Client: My target is a reverse transcriptase RNase H-like domain-containing protein from Austropuccinia psidii MF-1, possibly just one domain: MTEETVKEYEELKNSLINAPFLLMPDWKLPFKLYIDACVEGLGAALHQTRIINENPVEGLICFISRQIKPTEERYGESQMECLCLVWALEKLHYYLDGKVFDVITDCNAVKSLFKMKTPNRNMSRWQIAIQEYRGNMTIVHKSGNIY

The starting design is an 82-residue minibinder: MEEVKRLVAELERALNENDAEEFERLKEELIPVAYAEIARANAEGDAEGFKEVMKLFMKAVKLYKKFMDIQEKKYYEERRNQ

Co-folded model of the target and the binder:
Amino acid sequence: MTEETVKEYEELKNSLINAPFLLMPDWKLPFKLYIDACVEGLGAALHQTRIINENPVEGLICFISRQIKPTEERYGESQMECLCLVWALEKLHYYLDGKVFDVITDCNAVKSLFKMKTPNRNMSRWQIAIQEYRGNMTIVHKSGNIY
Amino acid sequence: MEEVKRLVAELERALNENDAEEFERLKEELIPVAYAEIARANAEGDAEGFKEVMKLFMKAVKLYKKFMDIQEKKYYEERRNQ
């Protein structure tokens, strides 16, 4: 897809969302949890795609964010994304408890969290924290060529 | 438009009566009706109708946020008491 086509798609999607709609969820449908960590903070956006009047509508259910704590500034990129997932799951537990959802991330390390064989205190705690979601959560890696 | 107004009023009543099942039912009824009215107003160039349905839908979103706050608090209180 070209940059022009992606831009046109985003503008159309934004006109539906920027009528400041938070999409009200259909609790019978799966969610999508987008996570992103950067040097300044953690962010997560909960989305859902609904069929409304025979049209698929993807919209934002909620968005959460926080700043990095001083003790977190030394974490590597992989640790930061894992932290972001754990934090987002905790904050959005009400939405996600017992629900099917995909986690969308551009960091492969999130998938490795379940299998990590070199434990440290943080990774061990994080492995435990995500176990309750393991049966319903699918981690989807999106490469940097996402339009 | 009259159906959107009615449904928003009923949502507010259900919230005030703390009727969670009715609120969810009304929410699911409102969404397709509101989206259809937004599409109609936009296609016909009805600027006043568009503004009105957007205000009504935003009121419903605010009611839903209050509803969710109540339900989330109940969810965690029930787990604390187990």
């Amino acid at each position: 897809m070209t940059e022009e086509t992606v831009k046109e798609y985003e503008e159309l999607k934004n006109s539906l969302i920027n009528a400041p709609f938070l999409l009200m969820p259909d609790w019978k449908l799966p969610f999508k949890l987008y996570i992103d960590a950067c040097v300044e903070g953690l962010g997560a956006a909960l989305h859902q795609t609904r069929i409304i009047n025979e049209n698929p509508v993807e919209g934002l259910i909620c968005f959460i964010s926080r700043q990095i704590k001083p003790t977190e500034e030394r974490y590597g990129e992989s640790q930061m994304e894992c932290l972001c997932l754990v934090w987002a799951l905790e904050k959005l537990h009400y939405y996600l408890d017992g629900k099917v959802f995909d986690v969308i991330t551009d960091c492969n390390a999130v998938k490795s969290l379940f299998k990590m064989k070199t434990p440290n205190r943080n990774m061990s705690r994080w492995q435990i924290a995500i176990q309750e979601y393991r049966g319903n959560m699918t981690i989807v890696h999106k490469s940097g060529n996402i339009y | 438009m009259e159906e959107v107004k009615r449904l928003v009023a009923e949502l507010e009543r259900a919230l005030n009566e703390n009727d969670a099942e009715e609120f969810e039912r009304l929410k699911e009824e409102l969404i397709p009706v509101a989206y259809a009215e937004i599409a109609r107003a936009n296609a016909e160039g009805d600027a006043e109708g568009f503004k009105e349905v957007m205000k009504l839908f935003m009121k419903a979103v605010k009611l839903y946020k209050k509803f969710m706050d109540i339900q989330e608090k109940k969810y965690y209180e029930e787990r604390r008491n187990q």

How does it sit?

Consultant: Its second and third helices meet the target. From helix 2, I31 and Y35 rest against target I52. From helix 3, F57 and Y64 cover the target loop around M24, while M68, E72, Y75 and Y76 gather around target Y94. All structures and binding effects here are computed, not measured.

Client: Binder Y75 lies against target H93, Y94 and D97, hydrogen-bonding to H93 and D97. How does Y75S alter recognition?

Consultant: Predicted recognition worsens sharply, and no reliable binding arrangement emerges. Serine keeps a hydroxyl but probably lacks the reach and surface to replace the ring.

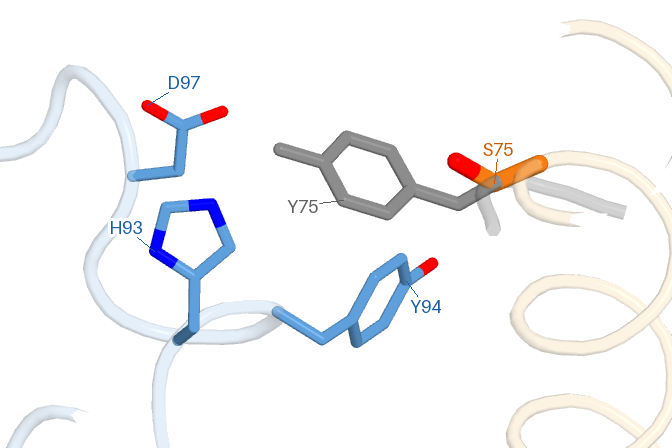
Y75S overlaid on the parent pose near target H93, Y94 and D97, with the old side chain gray, the new orange and target residues blue. Only one of the repeated predictions is pictured each time, with dashes for its possible hydrogen bonds; the description keeps to bonds found in a majority of the models.

Client: Is E28W/Q71L tolerated? E28 forms a salt bridge with target R50, close to the like-charged D26, and Q71 grazes target Y94.

Consultant: No, predicted affinity falls steeply, and the binder's placement becomes uncertain. Trading a salt bridge for a bulky ring may hurt, but the two changes cannot be separated.

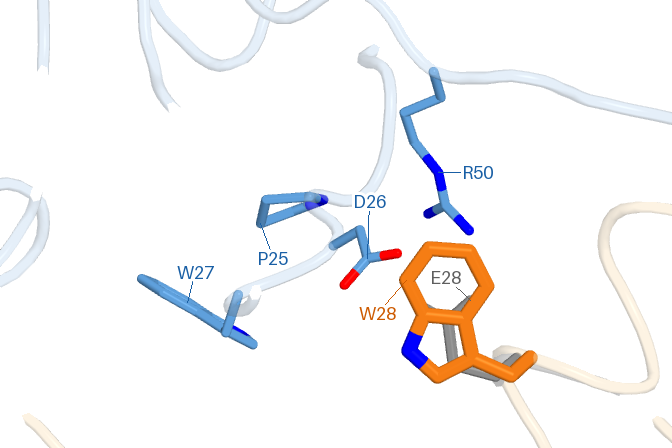
E28W overlaid on the parent pose near target D26 and R50.

Client: Could K27Y/F57N/K65I weaken the interaction? K27 touches target M24 and bonds to the P25 backbone, near positive R50. F57 covers target F21 and M24, and K65 brushes target L22.

Consultant: Unlikely; it should strengthen it, and this becomes the parent sequence. Y27 hydrogen-bonds to the target L22 backbone and lies against M24, N57 retains F21 contact, and I65 meets L22. Binder I31 and A34 also reach F21. Better coverage of this hydrophobic loop and less charge repulsion may explain the combined gain.

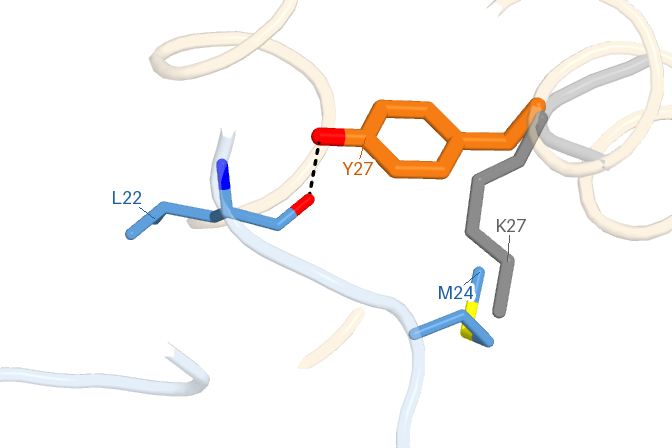
K27Y near target L22 and M24, with the old binder overlaid on the new pose.

Client: A36 only skims target N53. How does A36L affect recognition?

Consultant: Predicted recognition is about the same, so alanine stays. Leucine reaches N53, but a polar amide probably offers it little reward.

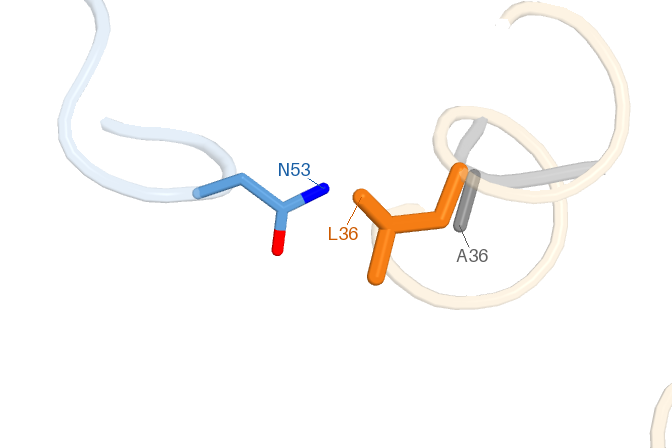
A36L beside target N53.

Client: E24 now rests on target M24. Is E24D tolerated?

Consultant: No, predicted affinity drops, so it is discarded. Aspartate still touches M24, but binder I31 loses target I52. The shorter side chain, which is less suited to helices, may shift helix 2.

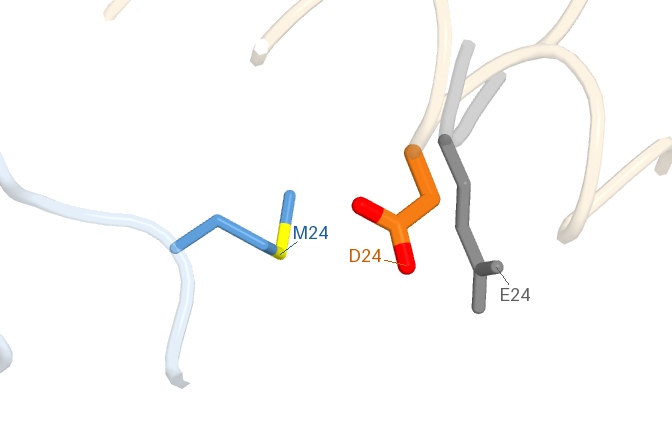
E24D beside target M24.

Client: A34 sits against target F21. Could A34Q weaken binding?

Consultant: Unlikely; predicted binding stays similar, and the parent stands. Glutamine hardly touches F21, suggesting this contact is dispensable.

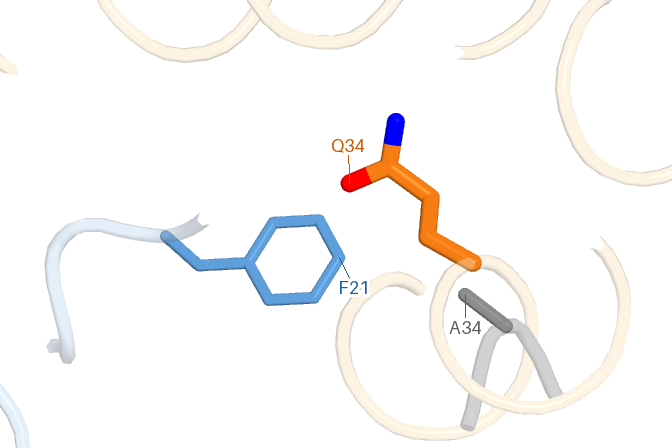
A34Q beside target F21.

Client: N57 also touches target F21. What does N57Q do to recognition?

Consultant: Essentially nothing, by prediction, so asparagine remains. Glutamine keeps F21 and adds a hydrogen bond to the target A19 backbone, which may merely offset the cost of ordering a longer side chain.

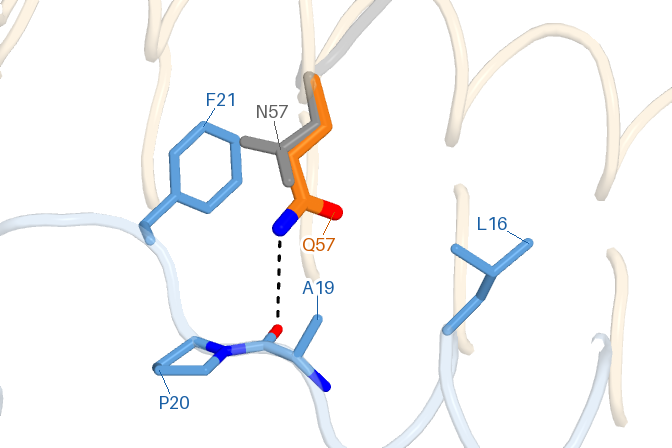
N57Q near target A19, P20 and F21.

Client: I65 leans on target L22. Is I65V tolerated?

Consultant: Yes, with predicted affinity about unchanged, though it is not adopted. Valine only grazes L22, so close packing here seems optional.

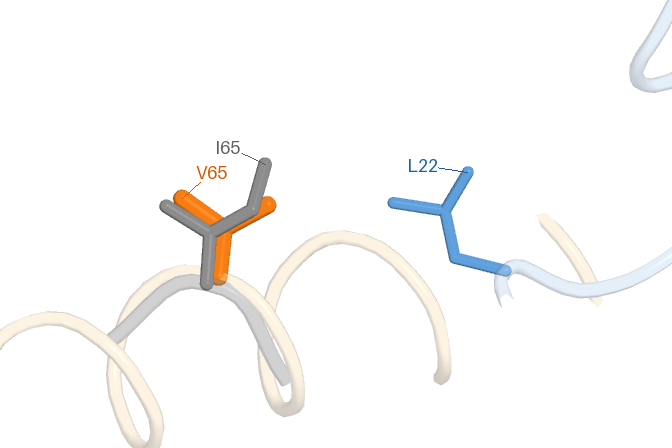
I65V beside target L22.

Client: M58 has no consistent target contact. Could M58E weaken the interaction?

Consultant: Unlikely; it is predicted to strengthen it, and joins the parent sequence. Glutamate makes no lasting contact either, so the contacts leave this gain unexplained.

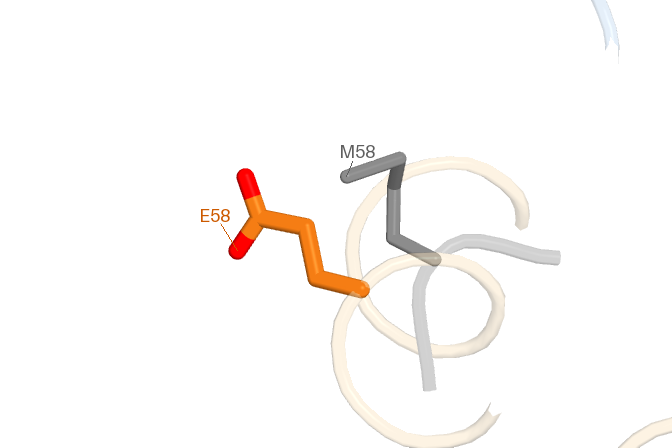
M58E, with no target residue close enough to draw.

Client: Y27 bonds to the target L22 backbone and lies against M24. How does Y27F alter recognition?

Consultant: Modelled recognition becomes much worse, so tyrosine stays. Phenylalanine keeps M24 but cannot make the hydrogen bond, and binder I38 and N57 lose target F21. The hydroxyl probably holds the binder in register along the loop.

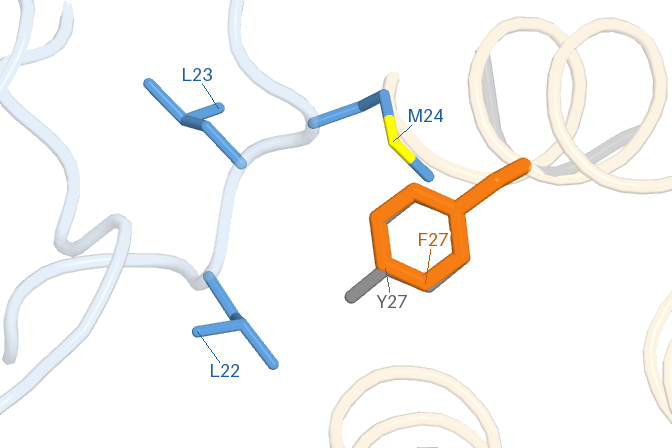
Y27F near target L22, L23 and M24.

Client: Is Y35W/E72N/Y76I tolerated? Y35 touches target F21, I52 and V57. E72 touches target Y94, while Y76 covers target H93 and Y94 and bonds to the Y94 backbone.

Consultant: No, a large affinity loss is predicted, with no dependable pose. Tryptophan may crowd its site, and isoleucine's side chain cannot hydrogen-bond, but any of the three could be responsible.

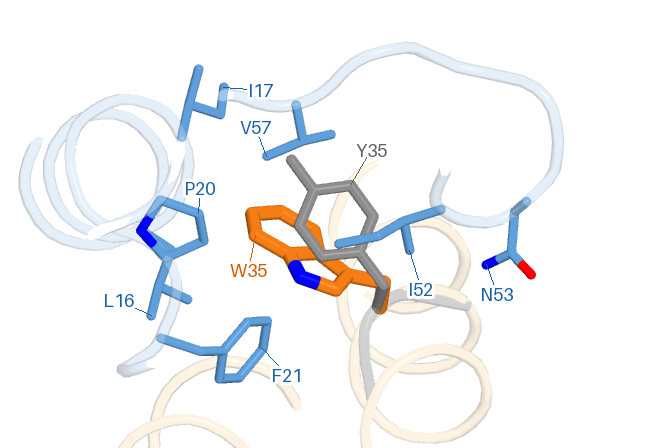
Y35W overlaid on the parent pose near target F21, I52 and V57.

Client: A47 touches target Y9. Could A47V weaken binding?

Consultant: Unlikely; expected binding is similar, and alanine remains. Valine keeps Y9 while binder I38 loses target F21, so the extra bulk apparently buys nothing overall.

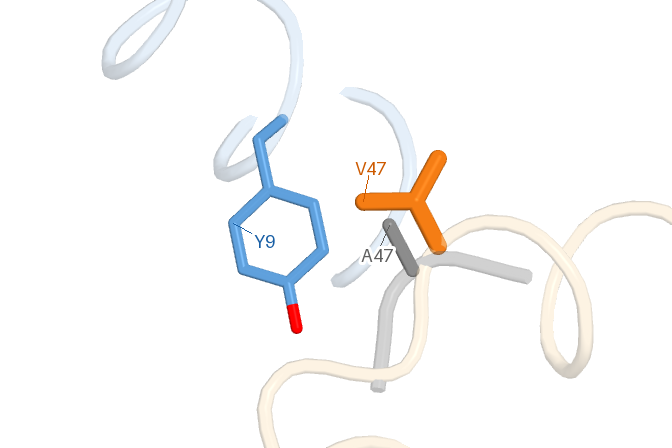
A47V beside target Y9.

Client: What does Y35F/K51R/Q71E do to recognition? Y35 contacts target F21, I52 and V57, K51 pairs with target E8 and touches L12, and Q71 skims target Y94.

Consultant: Predicted recognition deteriorates greatly, so the parent stands. F35 and E71 keep the old contacts, but R51 finds no stable partner, and binder F50 and M54 lose target Y9 and L16, respectively. Loosening there may contribute, though no single change is isolated.

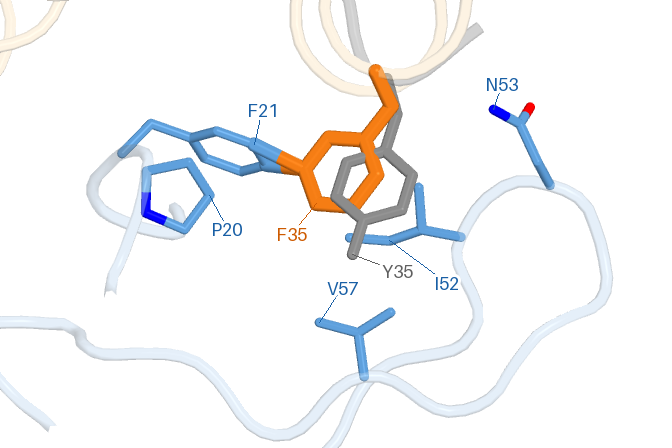
Y35F near target F21, I52 and V57.

Client: I38 rests against target F21. Is I38N tolerated?

Consultant: Yes, predicted affinity holds about level, and isoleucine stays. Asparagine meets target P20 instead. Binder L30 gains F21 as Y35 loses it, so the rearrangements may cancel.

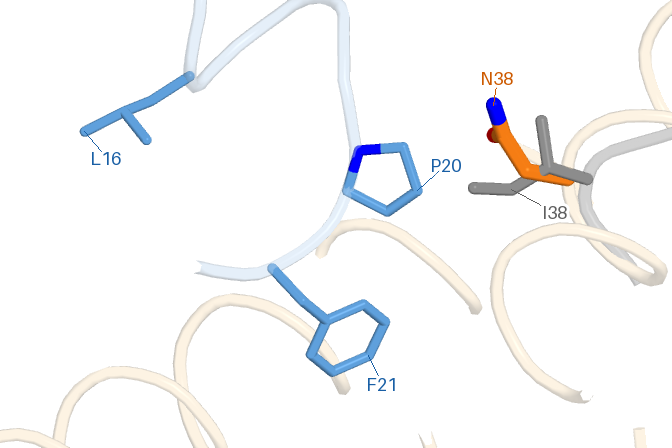
I38N near target P20 and F21.

Client: F50 lies against target Y9, L12 and K13. Could F50Y weaken the interaction?

Consultant: Unlikely; stronger binding is predicted, and it enters the parent sequence. Tyrosine keeps L12 and hydrogen-bonds to target S15, while binder Y27 settles against target L22. The hydroxyl may favor a better seating. Binder K51 loses its salt bridge, so that pairing appears nonessential.

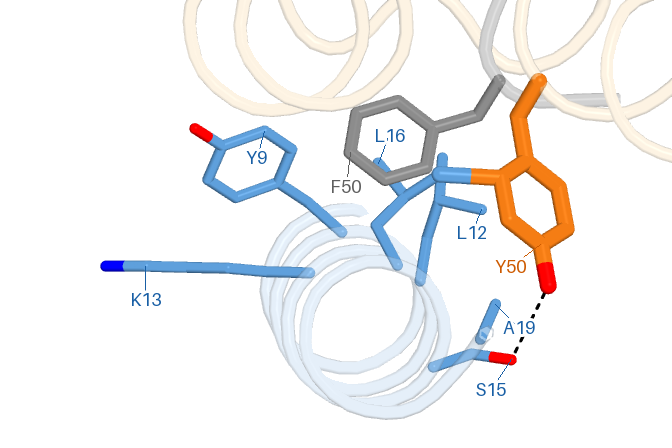
F50Y near target Y9, L12, K13 and S15.

Client: How does P32A/A47I/E72D alter recognition? The P32 backbone bonds to target N53, A47 now lacks a regular partner, and E72 touches target Y94.

Consultant: Computed recognition is far poorer, so none is kept. A32 and D72 preserve their contacts and I47 brushes target Y9, but binder Y76 loses its bond to the Y94 backbone. That loss may matter, although it cannot be pinned on one change.

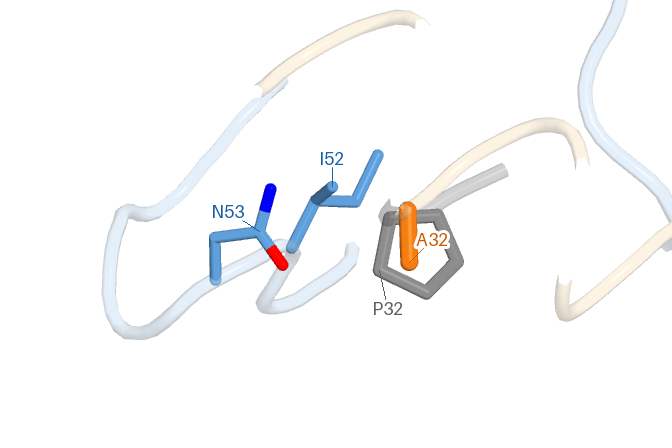
P32A near target I52 and N53.

Client: Is V61S/Y64Q tolerated? V61 touches target L22. Y64 covers target L22, L23 and M24, bonding to the backbones of target L23 and I61.

Consultant: Yes, and predicted affinity even improves, so both are kept. S61 adds a hydrogen bond to the L22 backbone, Q64 preserves both backbone bonds, and binder M68 reaches target M24. Together, the smaller polar side chains may fit the loop's exposed backbone better.

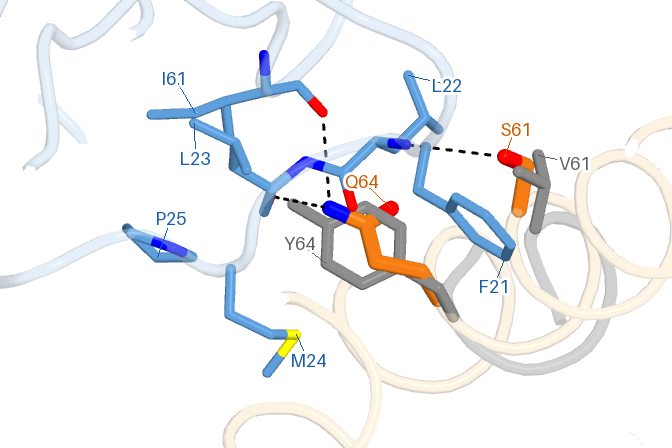
V61S and Y64Q near target L22, L23, M24 and I61.

Client: Which design is best overall?

Consultant: That variant, carrying K27Y/F50Y/N57 in place of F57, along with M58E/V61S/Y64Q/K65I. Its modelled interface is confident, and its predicted binding is far better than at the start: MEEVKRLVAELERALNENDAEEFERLYEELIPVAYAEIARANAEGDAEGYKEVMKLNEKASKLQIKFMDIQEKKYYEERRNQ

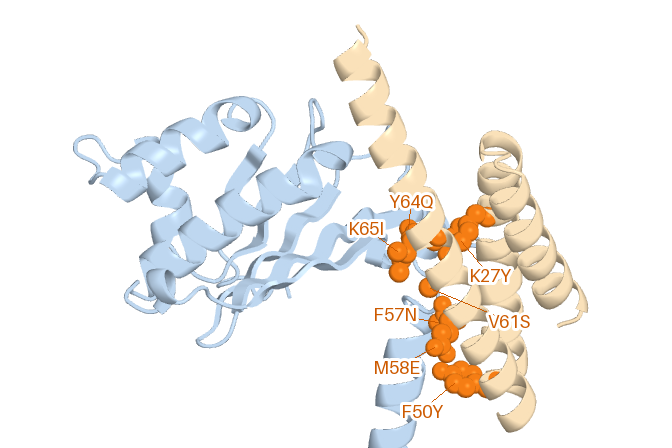
The final complex, with the target pale blue, the binder pale orange and side chains differing from the start as orange spheres.

Client: What does this target want from a binder?

Consultant: The predictions favor hydrophobic cover for the target loop from P20 to M24, combined with hydrogen bonds to its backbone. Binder Y27 supplies both, and its hydroxyl has the clearest support. Polar N57, S61 and Q64 bond to the same backbone, while I31 and Y35 extend the packing to target I52.

Around target H93, Y94 and D97, the predictions favor keeping tyrosine at binder 75, supported by M68, E72, Y76 and the R79 salt bridge. They also prefer glutamate at 58 and tyrosine at 50, although neither holds a steady target contact in the final model.

Binder positions 34, 36, 38, 47, 57 and 65 accept the single alternatives tried, without predicted gain. Avoid removing the hydroxyl at 27, shrinking 75 to serine or shortening E24 to aspartate. Be cautious at 28, 32, 35, 51, 71, 72 and 76, where predicted losses came only from combined changes.